# Side-chain swaps in a minibinder against a RidA family protein

The target is a RidA family protein from Hyphomicrobiales: MNIQRINTRNLPHRGDSVTWNGCVHLSGIMPSDETVSIAEQTADVLREIEAQLANAGTSKAALISATVWLADLDRDFEGFNAVWRGWVDRDNLPARACVQAKLHGKGLLEIAAIAATPPV

The starting design is an 89-residue minibinder: PPPPPPPGLPPEGREVLELLLELYARLSNPDYEPTDEEYDELFYLYARFIAELYKSGAYNDENRALLEQFIDLFDRYERRRRRRRRRRQ

Predicted complex (target, then binder):
Amino acid sequence: MNIQRINTRNLPHRGDSVTWNGCVHLSGIMPSDETVSIAEQTADVLREIEAQLANAGTSKAALISATVWLADLDRDFEGFNAVWRGWVDRDNLPARACVQAKLHGKGLLEIAAIAATPPV
Amino acid sequence: PPPPPPPGLPPEGREVLELLLELYARLSNPDYEPTDEEYDELFYLYARFIAELYKSGAYNDENRALLEQFIDLFDRYERRRRRRRRRRQ
């Protein structure tokens, strides 16, 4: 069983990503600056997702699934979604859920993503 | 020419929009090959513009239509980036 793990952030309780059976699973990604708008926090999170997919040898064109948690869904959905639409690969749309959750800290969103690895 | 700024947009939002439209015009030229850095700058300006629209209460049908134009440009860039990545491999 080949499980590949990447942990560049040196967190003691979770890695950056785990790859198994042709799928890359990213840990939930939160914004680095919790003081800016939902749009700016979303852009930050999406750029980090892109970087972590690249580290794992894949890209957003191979996204399978994205789960989005917003701290305040009614307030922030449109702002989040406008930024998401500017980023997502329209030829390769992932499955997506976008729901409200209480988040740790003061960040406005968190995203967990799953992508396919390219065939060898 | 760039479309006029939305009514009621404060000066900070107008500055962001002017920069965004200037960069959009340059990167929309089919004879110009944009860098990844230029598209990254455009994406962050796009996010800041959305933030200014929400802050000012100016997120309306006209501004949503403008955002669709930026989304189309990002889509074209993404297709170009995928082609460049395949040629390198």

The site includes two helical stretches of the target, Ile38 to Glu50 and Glu78 to Trp87, and loops carrying Lys60 and Val88 to Asp91. Binder helix 2 lies against the helical surface, while helix 3 runs past target Arg85 and the charged loops. Nothing here has been assayed: the structures and all effects on binding are model predictions. Each candidate is compared with its parent, the best design up to that point.

## Helices 2 and 3 across the site

The first candidate combines F43M, I71D and D72E, and a large loss is predicted. In the parent, binder Phe43 rests against target Ala43, Arg47, Val83 and Trp87, while binder Ile71 lies along target Arg85 and Arg90, and binder Asp72 pairs with that Arg90. The candidate cannot be placed reliably, so its contacts offer no explanation, though giving up an aromatic ring and a nonpolar side chain together is a plausible cost.

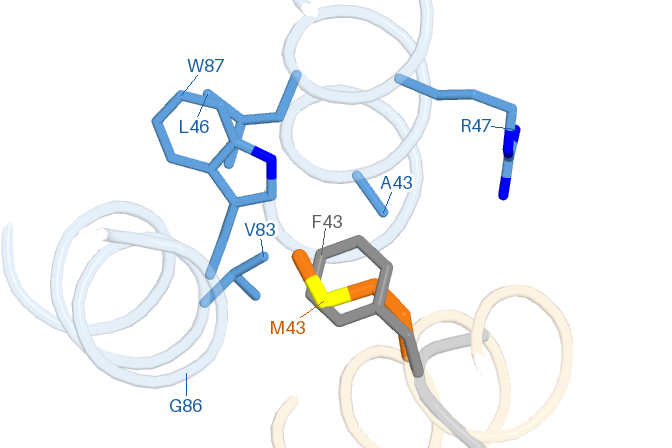
F43M near target Ala43, Val83 and Trp87, with the old side chain gray, the new one orange and target residues blue. Dashes in these pictures mark polar contacts in a single prediction; the text goes by what most predictions agree on, which may be fewer bonds.

Together, E68Q, E78Q and R79E are expected to hurt. Each removes a salt bridge from helix 3. Binder Gln68 holds target Arg85 by a hydrogen bond instead, binder Gln78 merely leans on target Lys60, and binder Glu79 puts a negative charge beside target Asp91, which the arginine had attracted. Relieving the repulsion between binder Glu78 and target Glu50 and Asp89 apparently does not compensate.

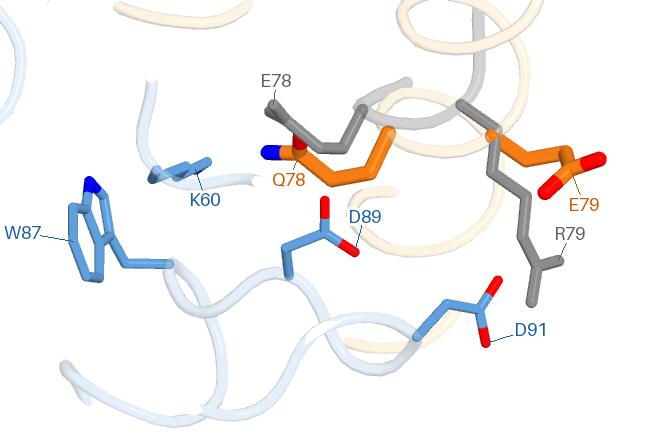
E78Q and R79E with target Lys60, Asp89 and Asp91.

With A51L, E68Y and F74L, the design is far inferior by the score. Binder Ala51 had just grazed target Ser37, Ala39 and Glu40, binder Glu68 had paired with target Arg85, and binder Phe74 had covered target Gly86. No dependable binding mode emerges, leaving crowding, lost charge and lost ring packing as unresolved possibilities.

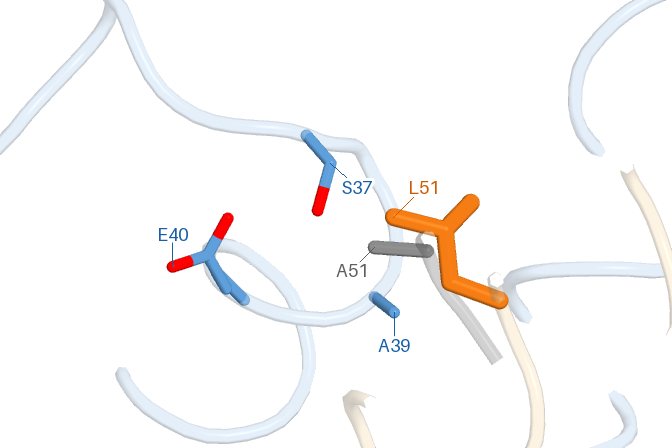
A51L beside target Ser37, Ala39 and Glu40.

The set Y44F, R64K and D75Q is predicted to be advantageous. Binder Asp75 had sat close to the like charge of target Asp91. Glutamine removes that conflict, still lies against target Arg90, and hydrogen-bonds to the backbone of target Val88 and Arg90, as its amide can donate where a carboxylate cannot. Binder Phe44 keeps the tyrosine's packing on target Ala43 and Arg47 and adds target Asp44, while binder Lys64 makes no lasting contact. Gln75 offers the clearest rationale, although it is not isolated. This candidate becomes the parent.

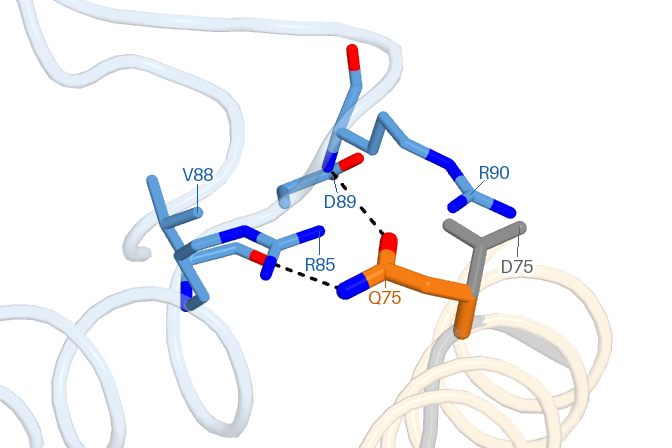
D75Q with target Val88, Asp89 and Arg90.

Adding Y54E and E78N gives a predicted gain. Binder Glu54 gives up the tyrosine's contacts with target Glu78 but keeps a hydrogen bond to the backbone of target Gly79. In helix 3, binder Asn78 trades the salt bridge to target Lys60 for a hydrogen bond, bonds to the target's Val88 backbone and fits against target Asp89. A short neutral amide may suit this spot because it engages the lysine without repelling the nearby acids. Both swaps are carried into the new parent.

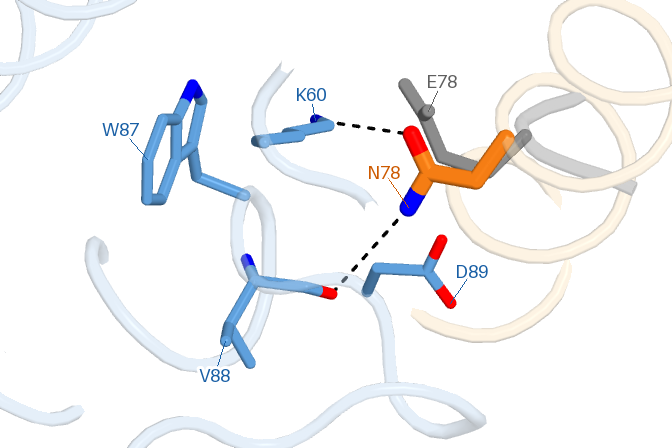
E78N among target Lys60, Val88 and Asp89.

## The helical face and its margins

F43S, F74L and R85M are predicted to be damaging. Serine is too small to maintain binder Phe43's contacts with target Ala43, Val83 and Trp87. Binder Leu74 still covers target Gly86, and binder Met85 only brushes target Ser59, where the arginine had rested. The vacated hydrophobic patch is the most evident suspect.

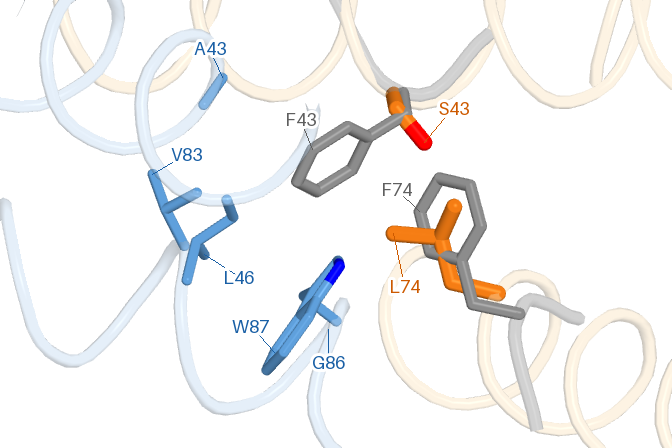
F43S and F74L with target Ala43, Val83, Gly86 and Trp87.

The pair D40E and I71V is predicted to be tolerated, and the parent is retained. Binder Asp40 has no persistent contact in this parent, whereas the longer glutamate forms a salt bridge with target Arg47. Binder Val71 lies against target Arg85 as isoleucine did, suggesting that a smaller nonpolar group suffices there.

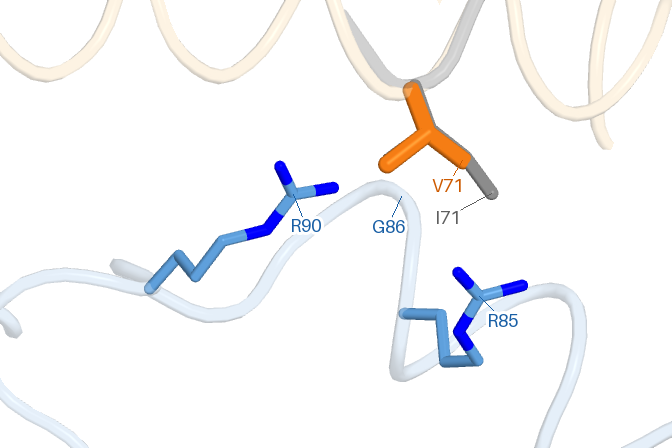
I71V near target Arg85, Gly86 and Arg90.

Coupling D40E with A51G also leaves the score essentially level. Binder Glu40 again reaches target Arg47, and binder Gly51, like the alanine, only skims target Ser37 and Ala39. The added salt bridge may be worth little because exposed charges are already well solvated by water.

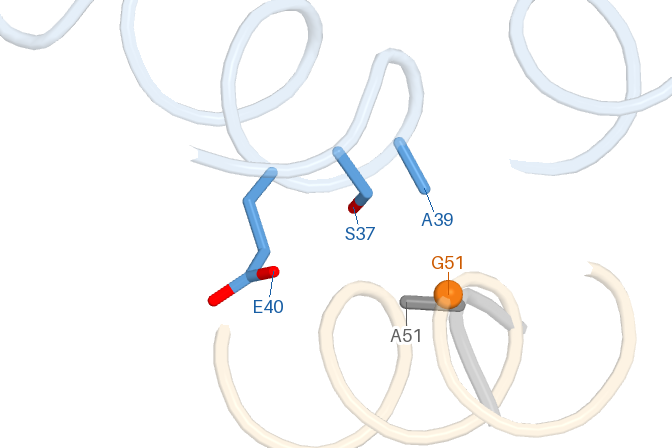
A51G beside target Ser37, Ala39 and Glu40.

For Y46D, R48I and R81Y, the predicted loss is large. Binder Tyr46 had lain over target Ala82 and Gly86 and hydrogen-bonded to the Ala82 backbone, a dual role that a short acid is unlikely to fill. Binder Arg48 had rested on target Glu40, and binder Arg81 had paired with target Glu50. The modelled complex is too uncertain to show which removal matters.

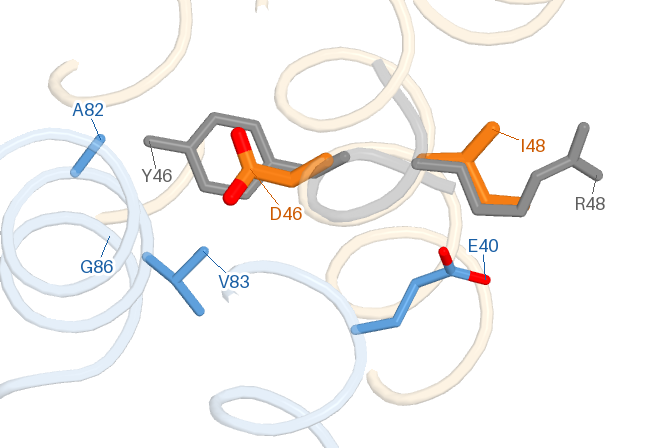
Y46D and R48I with target Glu40, Ala82 and Gly86.

A candidate carrying F43I, E54R and R79Y is expected to hurt considerably. Binder Arg54 exchanges the bond to the target's Gly79 backbone for one to the backbone of target Arg75, and pairs with target Glu78. Binder Tyr79 loses the arginine's faint contact with target Asp91. Binder Ile43 makes only glancing contact with target Ala43, Gly86 and Trp87, which suggests that hydrophobicity without the ring's reach is insufficient.

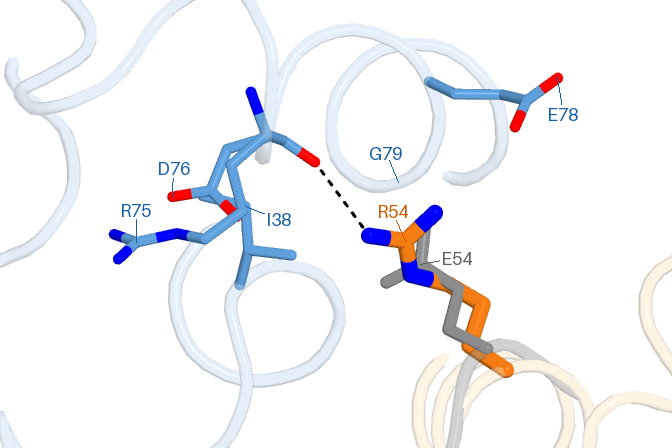
E54R near target Arg75, Glu78 and Gly79.

F74Y, Q75G and R88Q yield a design far inferior to the parent by the score. Binder Gly75 loses the glutamine's hold on target Val88 and Arg90, and glycine may also loosen helix 3. The salt bridge from binder Asp72 to target Arg90 disappears too. Binder Tyr74 contacts target Trp87 instead of Gly86, while binder position 88 stays clear of the target before and after.

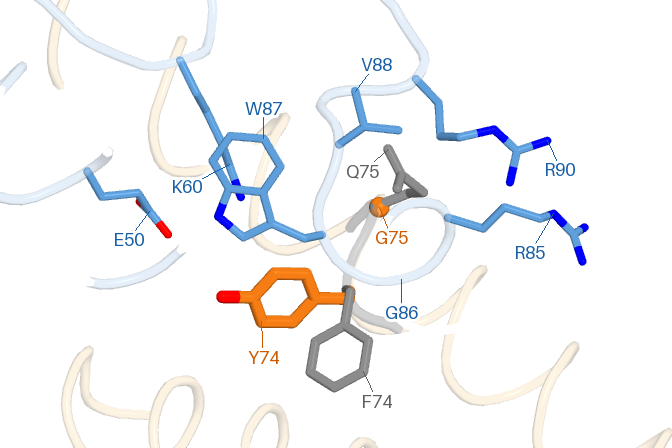
F74Y and Q75G with target Gly86, Trp87, Val88 and Arg90.

Combining F43S with I50L brings a large predicted loss. Binder Ser43 retains only a trace of contact with target Ala43. Binder Leu50 keeps target Ala39 and Ala82 but, branching differently from isoleucine, misses Val83. Both swaps thus withdraw packing from the same target valine, a likely source of the penalty.

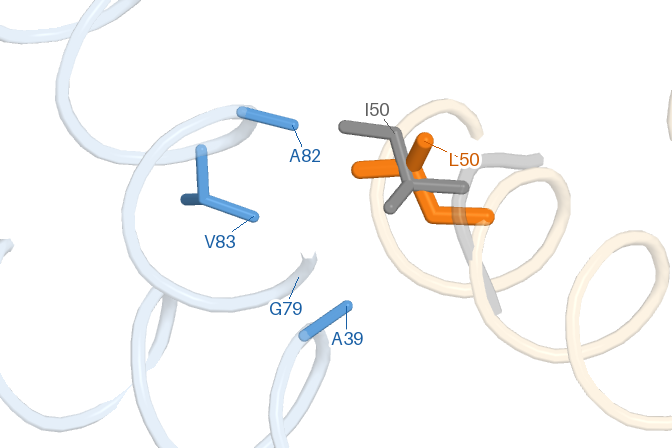
I50L with target Ala39, Ala82 and Val83.

P34A and E68D are predicted to be neutral. Binder position 34 is in a loop and has no stable target contact with either residue. Binder Asp68 preserves the salt bridge to target Arg85, so charge appears to matter more than length here.

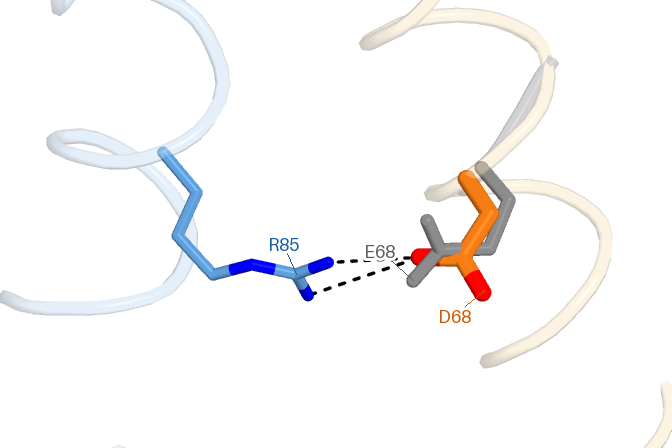
E68D beside target Arg85.

With D40E and L42F, the score again hardly moves. Binder Glu40 pairs with target Arg47 as before, while binder Phe42, like the leucine, does not engage the target. Extra aromatic bulk seems to offer nothing where it cannot reach the site.

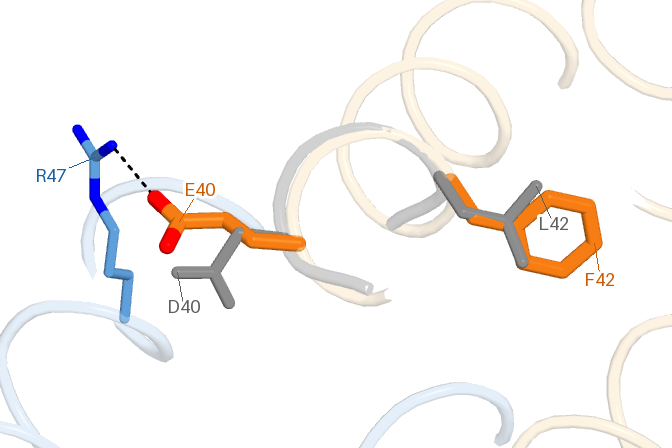
D40E and L42F, shown with target Arg47.

The swaps A47I and R85H are expected neither to help nor to hurt. Binder Ile47 fits against target Ala39, Glu40, Ala43 and Val83, which alanine scarcely reached. However, binder Phe43 loses target Ala43 and Val83, so the packing may simply be redistributed. Binder His85 lets go of target Ser59, a contact that seems dispensable. The parent is unchanged.

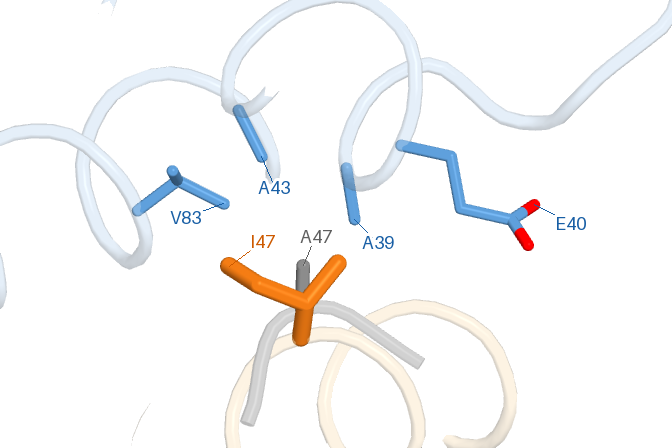
A47I among target Ala39, Glu40, Ala43 and Val83.

## Helix 3 and the charged loops

N78Q together with R79K is predicted to be damaging. Binder Gln78 keeps the hydrogen bonds to target Lys60 and the Val88 backbone, and adds one to the target's Trp87 backbone, but no longer fits against target Asp89. Binder Lys79 remains as marginal to target Asp91 as the arginine was. The contacts do not clearly explain the loss, although both candidates with Gln78 trail their parents, hinting that the shorter amide fits better.

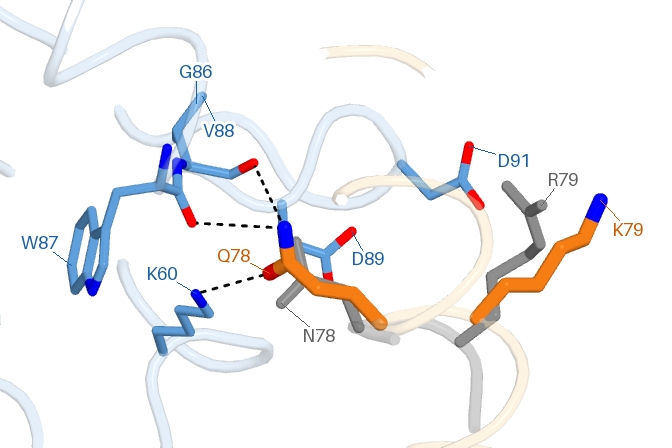
N78Q and R79K with target Lys60, Trp87, Val88, Asp89 and Asp91.

Q75E and R82M produce a predicted loss. Binder Glu75 gains a salt bridge with target Arg90, but drops the bond to the target's Val88 backbone and approaches the like charge of target Asp89. Binder Met82 only brushes target Ala61, forfeiting the arginine's salt bridges to target Asp89 and Asp91. Both swaps make the binder more negative beside these acids, which is probably unfavorable.

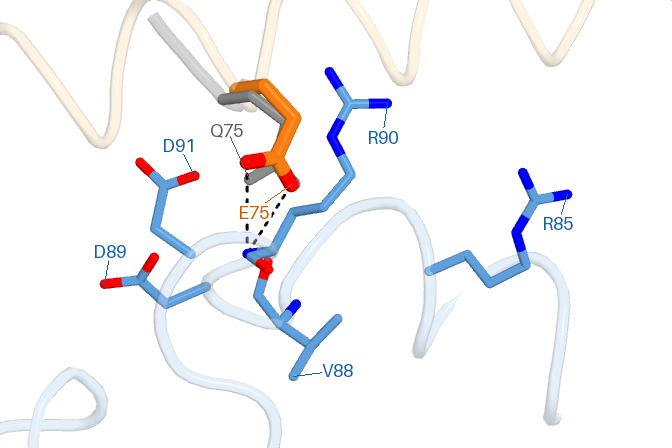
Q75E with target Val88, Asp89, Arg90 and Asp91.

The candidate with I71D and Q75W is inferior by the score. Binder Asp71 replaces packing on target Arg85 with a salt bridge, but binder Glu68 loses its own bridge to that arginine, so one partner seems merely to displace another. Binder Trp75 lies against target Arg90 and Asp91 and hydrogen-bonds to the latter, yet lacks the glutamine's backbone bonds. Binder Asn78 also releases the target's Val88 backbone, suggesting that the bulky ring disturbs this polar network.

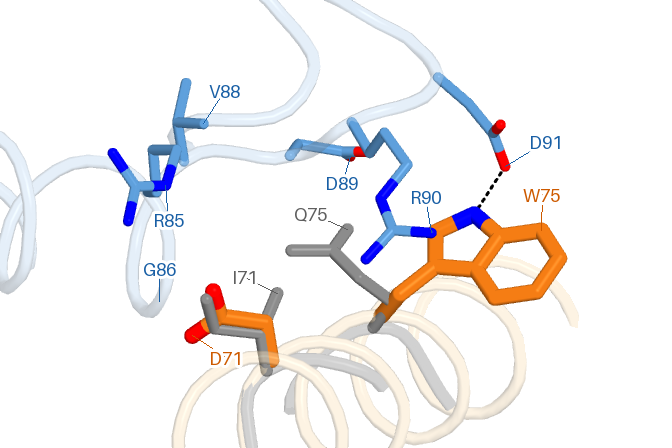
Q75W and I71D with target Arg85, Val88, Arg90 and Asp91.

## The interface as a whole

The best design carries Y44F, Y54E, R64K, D75Q and E78N. It is far superior to the start by the score, and its interface is predicted with confidence.

Its sequence is: PPPPPPPGLPPEGREVLELLLELYARLSNPDYEPTDEEYDELFFLYARFIAELEKSGAYNDENKALLEQFIDLFQRYNRRRRRRRRRRQ

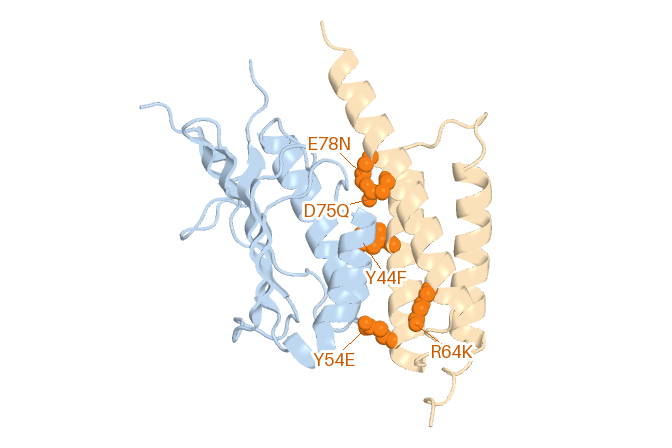
The whole complex, with the target pale blue, the binder pale orange and side chains that differ from the start as orange spheres.

On the target's helical face, the predictions favor broad nonpolar packing: binder Phe43 over target Ala43, Val83 and Trp87, binder Ile50 against target Ala39, Ala82 and Val83, and binder Tyr46 and Phe74 over target Gly86. Every candidate that replaces one of these is predicted to be worse, though always alongside other swaps. Binder Phe44 extends this surface toward target Arg47, and binder Glu54 bonds to the target's Gly79 backbone at its edge.

At the loops, the predictions favor neutral amides that bond to the target backbone, namely glutamine at binder position 75 and asparagine at 78. Around them, the preferred pattern is complementary charge: acids at binder 68 and 72 for target Arg85 and Arg90, binder Arg81 for target Glu50, and binder Arg82 for target Asp89 and Asp91. Binder position 71 accepts isoleucine or valine, and conservative swaps at binder 40 and 68 make little predicted difference.

The predictions argue against losing the ring at binder position 43, placing acids beside target Asp89 and Asp91, and trading the backbone bonds of binder Gln75 for bulk or charge. An added salt bridge or a larger side chain is not in itself expected to strengthen binding.